# Minibinder design against a galectin-7-like protein from Saccostrea

The target was a galectin-7-like protein from Saccostrea, possibly a single domain of it.

Target sequence: MSREKPVPYSTRVPDGVVPGRSIIIKGMVTADDRFAINLKSGEEFGFHFNPRPSQGCVVMNHCQGGWGPEERIDGSMFQAGQPFEICIHVQPNEYLVFINQNPDPHYFNIRLFPLEKYDELHIDGSVEINEITYA

Starting binder sequence: QLHRPLTDEEFKRALEELERLAAQLPPGSALAISYKPHLRAIRAEAKRRRRSGAPPMTRAEFEEVRAPLREDLEEVRQ

The predicted pose of the binder on its target:
């Protein structure tokens, strides 16, 4: 848990991705282009969370035979050299994403069901992973 | 009773009780760690309802969101 994880990083989420689970990722942005945290099954992305520091935004989407409609939020808290904490909390019909100390999450309606199919955590891009906690 | 909205005071007391139960957990345990995201989600939902004008959470809704945490806490007590 305290060791750095290589990027790109992939793992099957212990005990699966189910309503009530949280995935907590502590890391650092290493360059201003982009990185992503994904919940995958094969080539499909049930959830794509994509901070883009160079654009000052985060893009969220799904992918099944192609990308769906993008949902964009402010991403100005992600900058090269900045540490972060991201908590993805799973609910029956939405993912809640808490960023750093902000008590207000960002919501993403789940598009691909059963949501439990997308139980591979995948992290890639200009990011360093310091710790992953499953709750 | 279970299906009426909680008053602000009832909601506050329910959260305080969860915090008290969690404080009895071994520090750094998996359960102590998982408890915090559940509390954050409950608080966020209450705020979202206030902002949208939706009725406050009912007791039933509160218990459904906390159900995984309650089972874990009861396991520890045994």
């Amino acid at each position: 848990m305290s060791r750095e994880k290589p990027v790109p990083y992939s793992t099957r989420v212990p005990d699966g991705v189910v309503p009530g689970r949280s995935i907590i990722i502590k890391g650092m942005v290493t360059a201003d282009d982009r990185f992503a945290i994904n919940l995958k099954s094969g080539e499909e992305f049930g959830f794509h969370f994509n901070p883009r520091p160079s654009q000052g935004c985060v893009v969220m989407n799904h992918c099944q035979g192609g990308w769906g409609p993008e949902e964009r939020i402010d991403g100005s808290m992600f900058q090269a050299g900045q540490p972060f904490e991201i908590c993805i909390h799973v609910q029956p019909n939405e993912y809640l994403v808490f960023i750093n100390q902000n008590p207000d999450p960002h919501y993403f309606n789940i598009r691909l069901f059963p949501l439990e199919k997308y139980d591979e955590l995948h992290i890639d891009g200009s990011v360093e992973i310091n710790e992953i906690t499953y709750a | 009773q279970l299906h009426r909205p909680l008053t602000d005071e009832e909601f506050k007391r329910a959260l305080e009780e969860l915090e008290r139960l969690a404080a009895q957990l071994p520090p750094g345990s998996a359960l102590a760690i998982s408890y915090k995201p559940h509390l954050r989600a409950i608080r966020a939902e209450a705020k979202r309802r206030r902002r949208s004008g939706a009725p406050p959470m009912t007791r039933a809704e509160f218990e459904e969101v906390r159900a995984p945490l309650r089972e874990d806490l009861e396991e520890v007590r045994q």

All structures and effects on binding described here were computed by a structure prediction model, not measured in the laboratory.

## 1. A41E and R48E

The first candidate combined A41E and R48E in the binder's second helix, and predicted binding was much weaker. In the starting design, R48 formed a salt bridge with target E94 and packed against target Y107, while A41 only grazed target H89, Q91, L96 and F98. The candidate could not be placed confidently on the target. Putting a negative charge opposite E94 was a plausible cause, but the two swaps could not be judged separately.

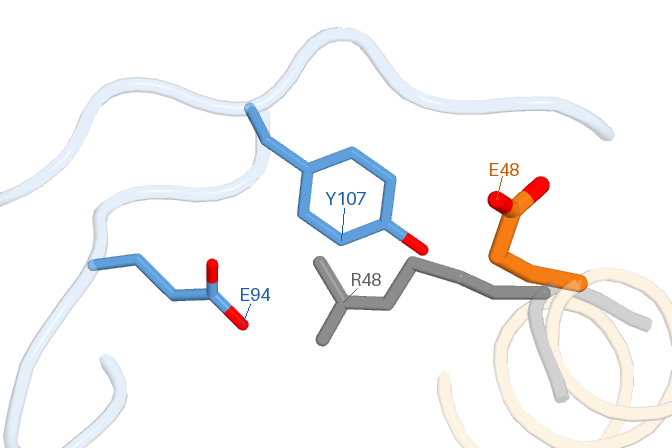
R48E overlaid on the parent's pose near target E94 and Y107, with the old side chain in gray, the new one in orange and target residues in blue. Dashes in these pictures mark polar contacts in a single prediction; a bond that most other predictions lack is treated as absent in the text.

## 2. R40L and E45F

Together, R40L and E45F were predicted to be neutral. Binder R40 had packed against target F98, and leucine kept that contact while also reaching target P103. Binder E45 had sat near the like-charged target E94, whereas phenylalanine found no lasting partner. Elsewhere, binder R43 gained a salt bridge with target D104. These changes brought no net advantage, so the starting design remained the parent sequence.

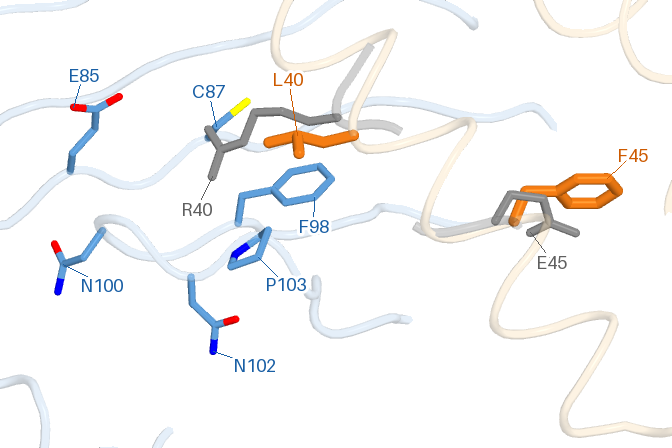
R40L and E45F, with target E85, C87, F98, N100, N102 and P103.

## 3. A41L

A41L was predicted to impair binding. Where alanine had only brushed the target's strands, leucine packed against target H89. Binder R40 also gained a hydrogen bond to the backbone of target N100, and binder E45 was no longer close to target E94. These contacts looked favorable and did not explain the result, though the larger side chain may have hindered the helix from seating. The swap was dropped.

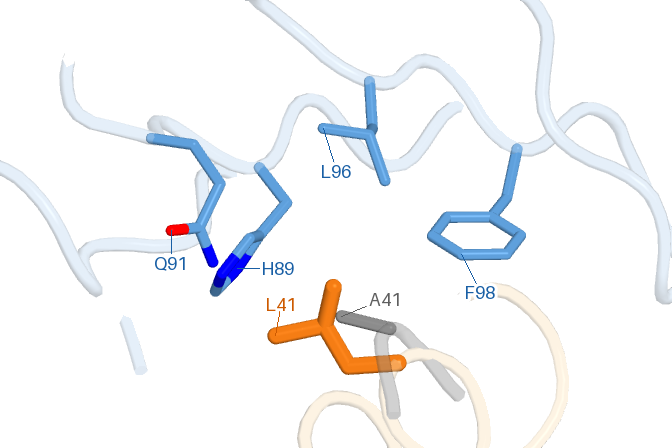
A41L, with target H89, Q91, L96 and F98.

## 4. H38E

With H38E, predicted affinity fell sharply. Binder H38 had hydrogen-bonded to the backbone of target G20 and packed against both G20 and target H89. The candidate had no reliable pose and was set aside. Glutamate lacks a ring and normally cannot donate a hydrogen bond, so it probably could not take over the histidine's role.

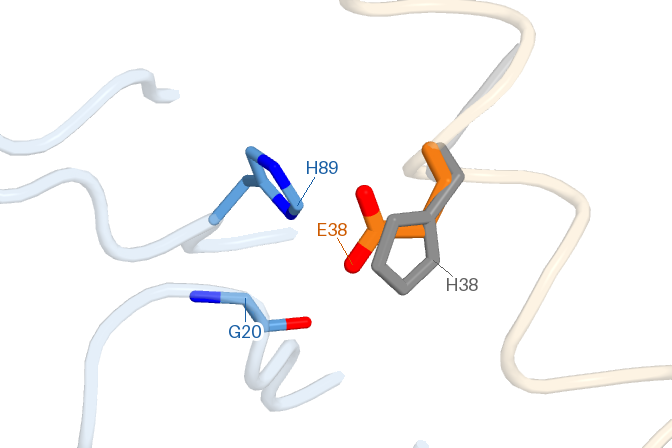
H38E overlaid on the parent's pose, with target G20 and H89.

## 5. E45R

Predicted affinity was lower with E45R. Replacing the binder glutamate near target E94 with a positive residue might have turned repulsion into attraction, but the model produced no convincing complex. The contacts offered no explanation, and the parent sequence kept E45.

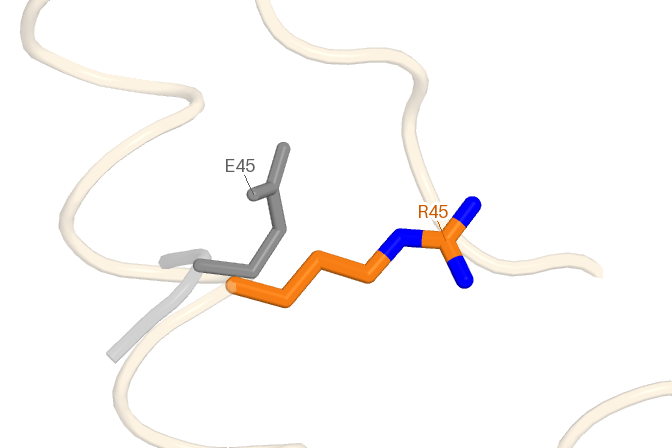
E45R, with no target residue close enough to be drawn.

## 6. R48T

R48T was predicted to be strongly deleterious. Threonine is short and uncharged, so it could not reproduce the arginine's salt bridge with target E94 and was unlikely to reach target Y107. No dependable pose emerged. Because this swap stood alone, it showed that losing binder R48 was enough to undermine the modelled complex.

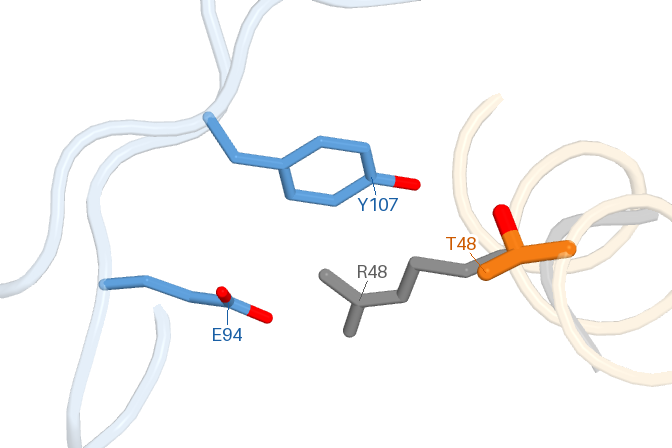
R48T overlaid on the parent's pose, with target E94 and Y107.

## 7. R40H

The candidate carrying R40H had far weaker predicted binding. Binder R40 had lain against target F98, but with histidine there the binder's placement became uncertain. A short, rigid, polar ring may have been a poor substitute for the arginine's long, adaptable side chain. The parent sequence was unchanged.

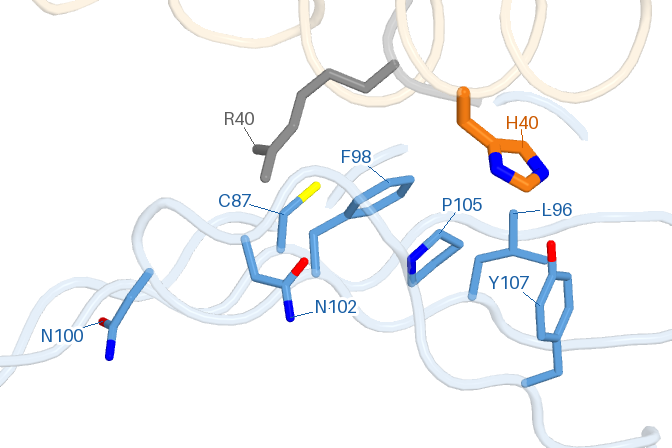
R40H, with target C87, L96, F98, N100, N102, P105 and Y107.

## 8. R48G

R48G caused a large fall in predicted affinity. Glycine removed the side chain that had paired with target E94 and rested on target Y107, and the model could not settle on a pose. Glycine can also destabilize a helix, but the similar result with threonine pointed to the missing arginine as the likelier cause.

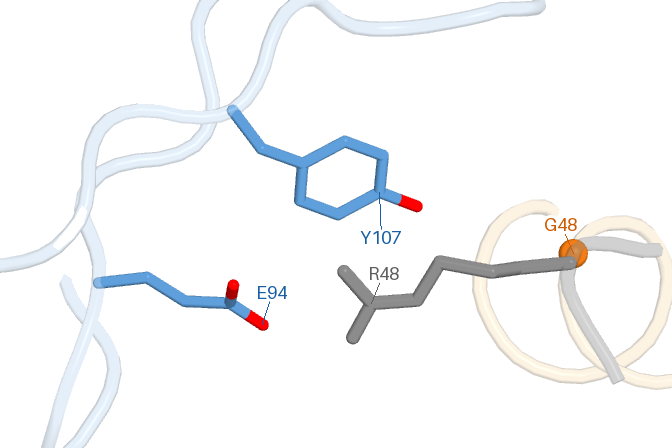
R48G overlaid on the parent's pose, with target E94 and Y107.

## 9. H38T and K47L

The pair H38T and K47L was predicted to impair binding severely. Binder H38 had engaged target G20 and H89, while binder K47 had packed against and formed a salt bridge with D104 in a target loop. Threonine lacked the histidine's reach, and leucine lacked the lysine's charge. Either loss, or both, could have accounted for the absence of a trustworthy pose, and neither swap was kept.

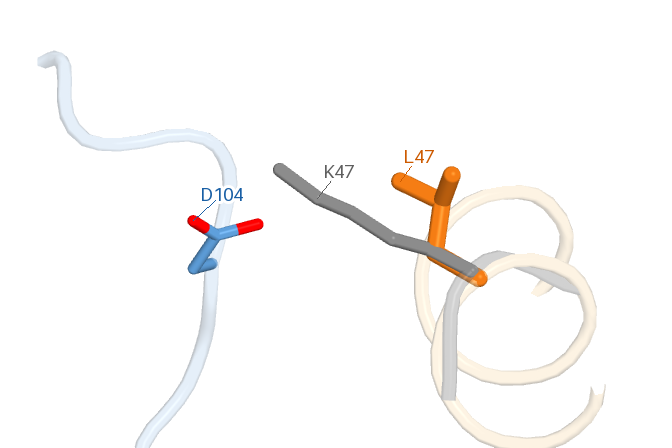
K47L overlaid on the parent's pose, with target D104.

## 10. R48I

Predicted binding was also much weaker with R48I. Isoleucine offered a nonpolar surface that might in principle have met target Y107, but it had no charge for target E94. The candidate was not docked with confidence, suggesting that hydrophobic bulk could not stand in for the arginine.

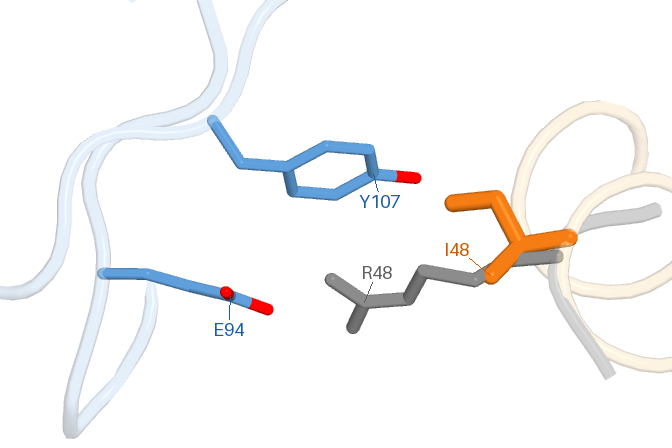
R48I overlaid on the parent's pose, with target E94 and Y107.

## 11. R48D

R48D left predicted affinity far lower. A short acidic side chain replaced the binder's partner for target E94 and Y107, and no credible pose remained. Repulsion from E94 may have contributed, although uncharged replacements had fared badly too. The starting design was still the parent sequence.

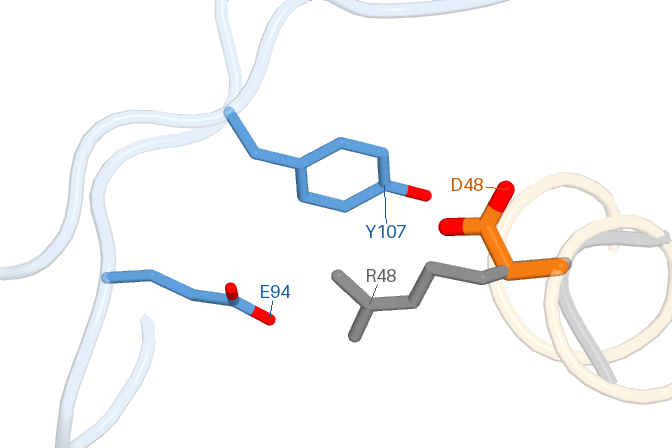
R48D overlaid on the parent's pose, with target E94 and Y107.

## 12. P37H

With P37H, predicted affinity rose substantially. Proline at this position in the binder's second helix had packed against target S22 and C87. Histidine kept C87 and exchanged S22 for the more hydrophobic target I24, while binder E45 no longer sat close to target E94. The larger ring probably covered this patch of the target's strands better, and removing proline may also have eased the helix geometry. This candidate became the parent sequence.

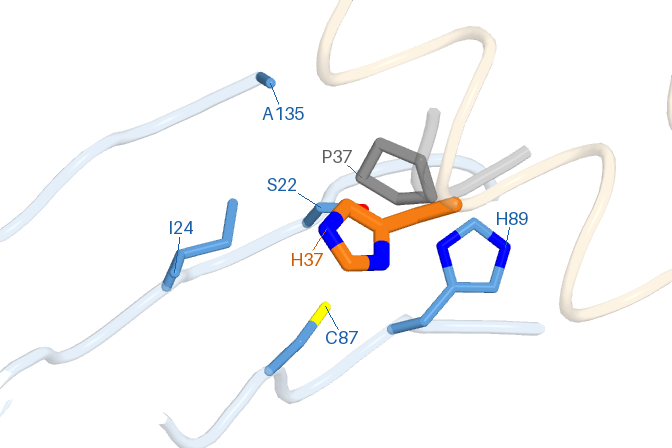
P37H, with target S22, I24, C87, H89 and A135.

## 13. A41I

On the new parent sequence, A41I was predicted to be deleterious. Isoleucine packed against target H89 and F98, which alanine had hardly touched, but the binder shifted. Binder H37 gained a hydrogen bond to target E85, and binder A44 gained packing on F98. In exchange, binder I33 lost its contact with target A135, and binder H38 stopped packing on target G20 and H89. Taken with A41L, this suggested that bulk at position 41 interfered with the fit of the helix, and alanine was retained.

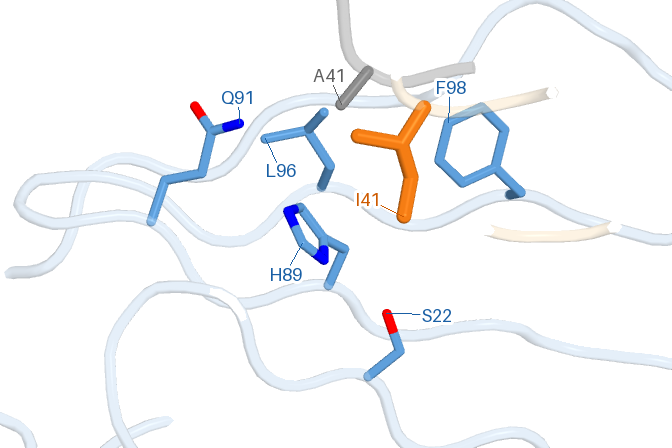
A41I, with target S22, H89, Q91, L96 and F98.

## 14. H37F and E45K

Predicted binding was about the same when H37F and E45K were combined. Binder F37 kept the histidine's contacts with target I24 and C87 and added target H89 and F98. Binder K45, like the glutamate before it, only skimmed target Y107, and the backbone of binder A44 gained a hydrogen bond to that tyrosine. The swaps might have offset each other or each done little. Neither was carried forward from this candidate.

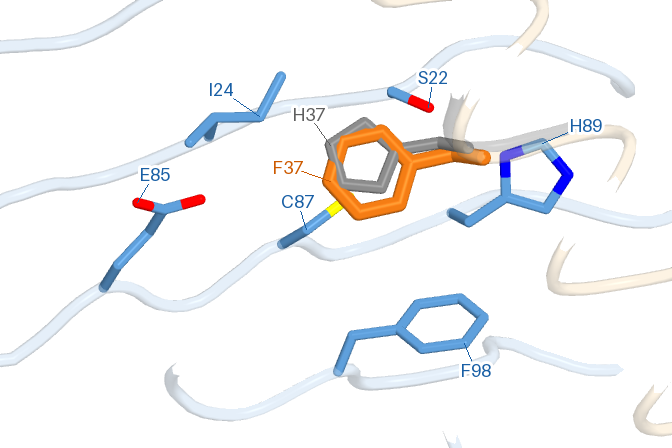
H37F, with target S22, I24, E85, C87, H89 and F98.

## 15. K47D

K47D was predicted to impair binding heavily. Binder K47 had packed against target D104 and formed a salt bridge with it, whereas aspartate would have brought a like charge to the same spot. The model found no secure placement for the candidate. This lone swap supported the value of the lysine, which stayed in the parent sequence.

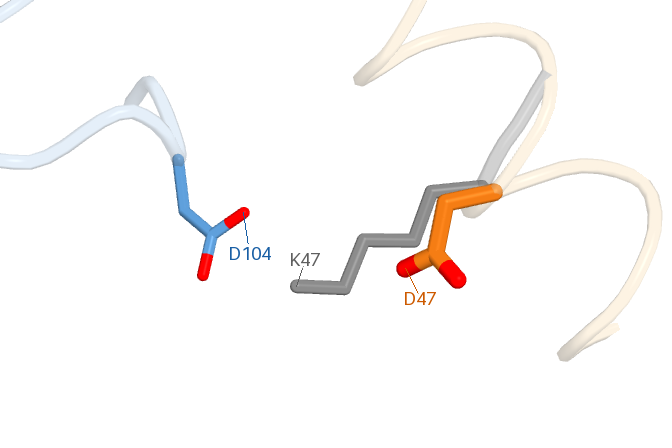
K47D overlaid on the parent's pose, with target D104.

## 16. R48V

Predicted affinity dropped steeply with R48V. Valine had neither the charge to pair with target E94 nor the length of the arginine that had lain against target Y107, and the pose was again unresolved. Even with H37 in place, the binder appeared to depend on R48, so the swap was discarded.

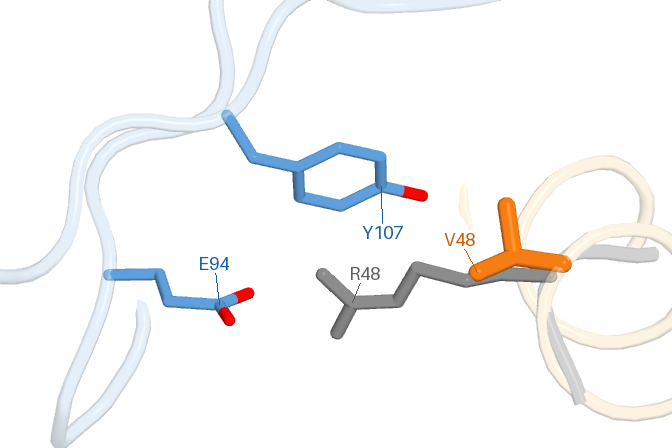
R48V overlaid on the parent's pose, with target E94 and Y107.

## 17. R40K

R40K made predicted binding much weaker, despite preserving the charge. In the parent sequence, binder R40 packed against target F98 and hydrogen-bonded to the backbone of target N102. Lysine kept only the F98 contact, the pose shifted, and binder H38 lost its packing on target H89. Positive charge alone was evidently insufficient, perhaps because lysine lacks arginine's broad, flat end group. The swap was not kept.

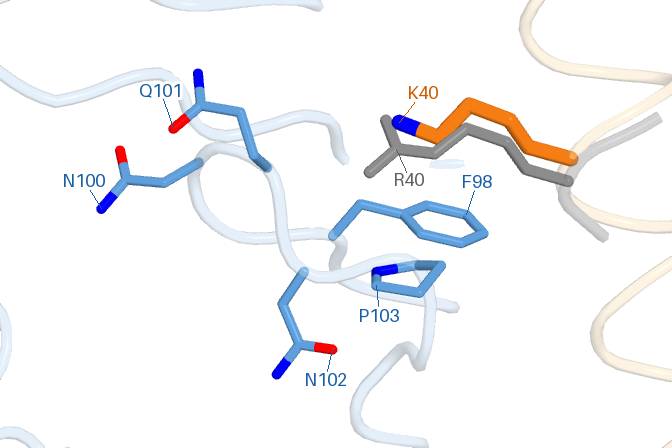
R40K, with target F98, N100, Q101, N102 and P103.

## 18. R40L

R40L on its own was predicted to improve binding. Leucine gave up the hydrogen bond to target N102 but packed against both target F98 and P103, and binder H38 regained its hydrogen bond to the backbone of target G20. The N102 bond was therefore dispensable, and a compact nonpolar side chain seemed to suit this site. The same swap had been part of a neutral pair in candidate 2, but alongside E45F and with proline at 37. This candidate became the parent sequence.

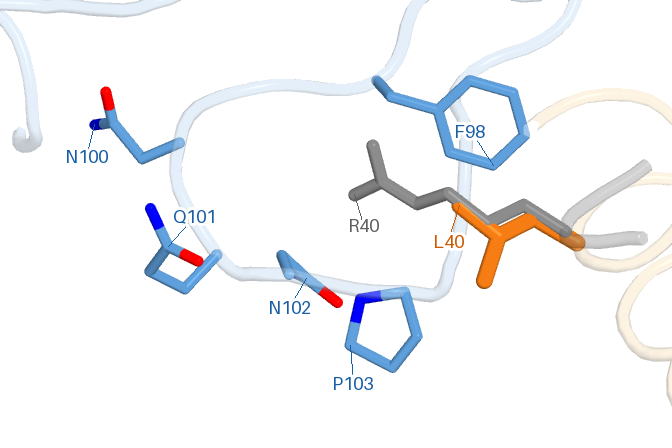
R40L, with target F98, N100, Q101, N102 and P103.

## 19. H37F and F62I

Predicted affinity was higher with H37F and F62I together. In this parent sequence, binder H37 packed against target I24, C87 and H89, and phenylalanine extended that patch to target F98. Position 62, in the binder's third helix, made no persistent target contact as either residue. Broader hydrophobic packing at 37 was a plausible explanation, but H37F was never tried alone and had been part of a neutral pair in candidate 14, so an indirect effect of F62I remained possible. Both swaps were kept.

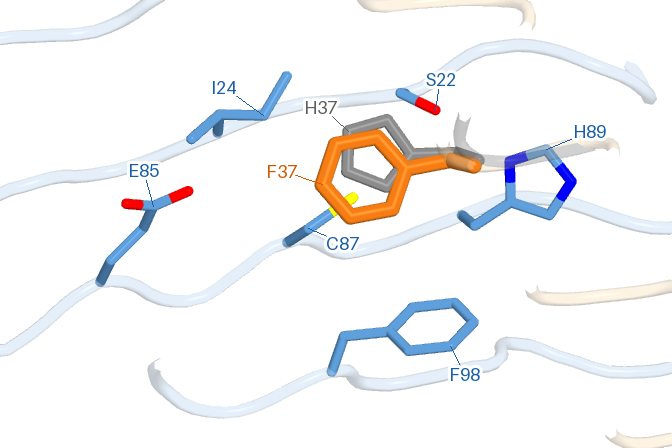
H37F, with target S22, I24, E85, C87, H89 and F98.

## The final design and what the predictions favored

Candidate 19 was the best design overall. It differed from the start by P37F, R40L and F62I, and had a confidently modelled interface and far stronger predicted binding.

Final binder sequence: QLHRPLTDEEFKRALEELERLAAQLPPGSALAISYKFHLLAIRAEAKRRRRSGAPPMTRAEIEEVRAPLREDLEEVRQ

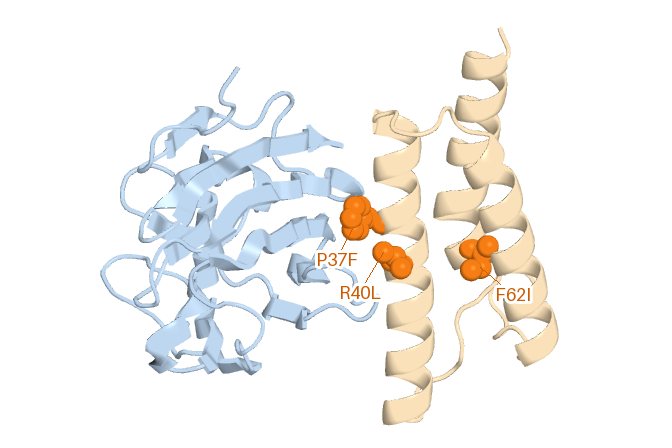
The final complex, with the target in pale blue, the binder in pale orange and the side chains that differ from the start as orange spheres.

The predictions favored a binder whose second helix lay across the target's strands and an adjoining loop, combining nonpolar packing with salt bridges. Position 37 did best with an aromatic ring: histidine gave the large gain over proline, and the final phenylalanine covered target I24, C87, H89 and F98. Position 40 favored leucine against target F98 and P103, tolerated arginine, and fared badly with lysine or histidine. Binder I33 and S34 rested on target A135, and binder A44 on target P105, though these positions were never varied.

The polar anchors were histidine at 38 for target G20 and H89, lysine at 47 for target D104, and arginine at 48 for target E94 and Y107. Every candidate that replaced one of them had much weaker predicted binding, with the fullest evidence at 48, although no other basic residue was tried at 47 or 48. Swaps at 45 showed no predicted benefit, and arginine there was unfavorable. Above all, the predictions argued against enlarging A41, giving up H38, or putting acidic or uncharged residues opposite the target's D104 and E94.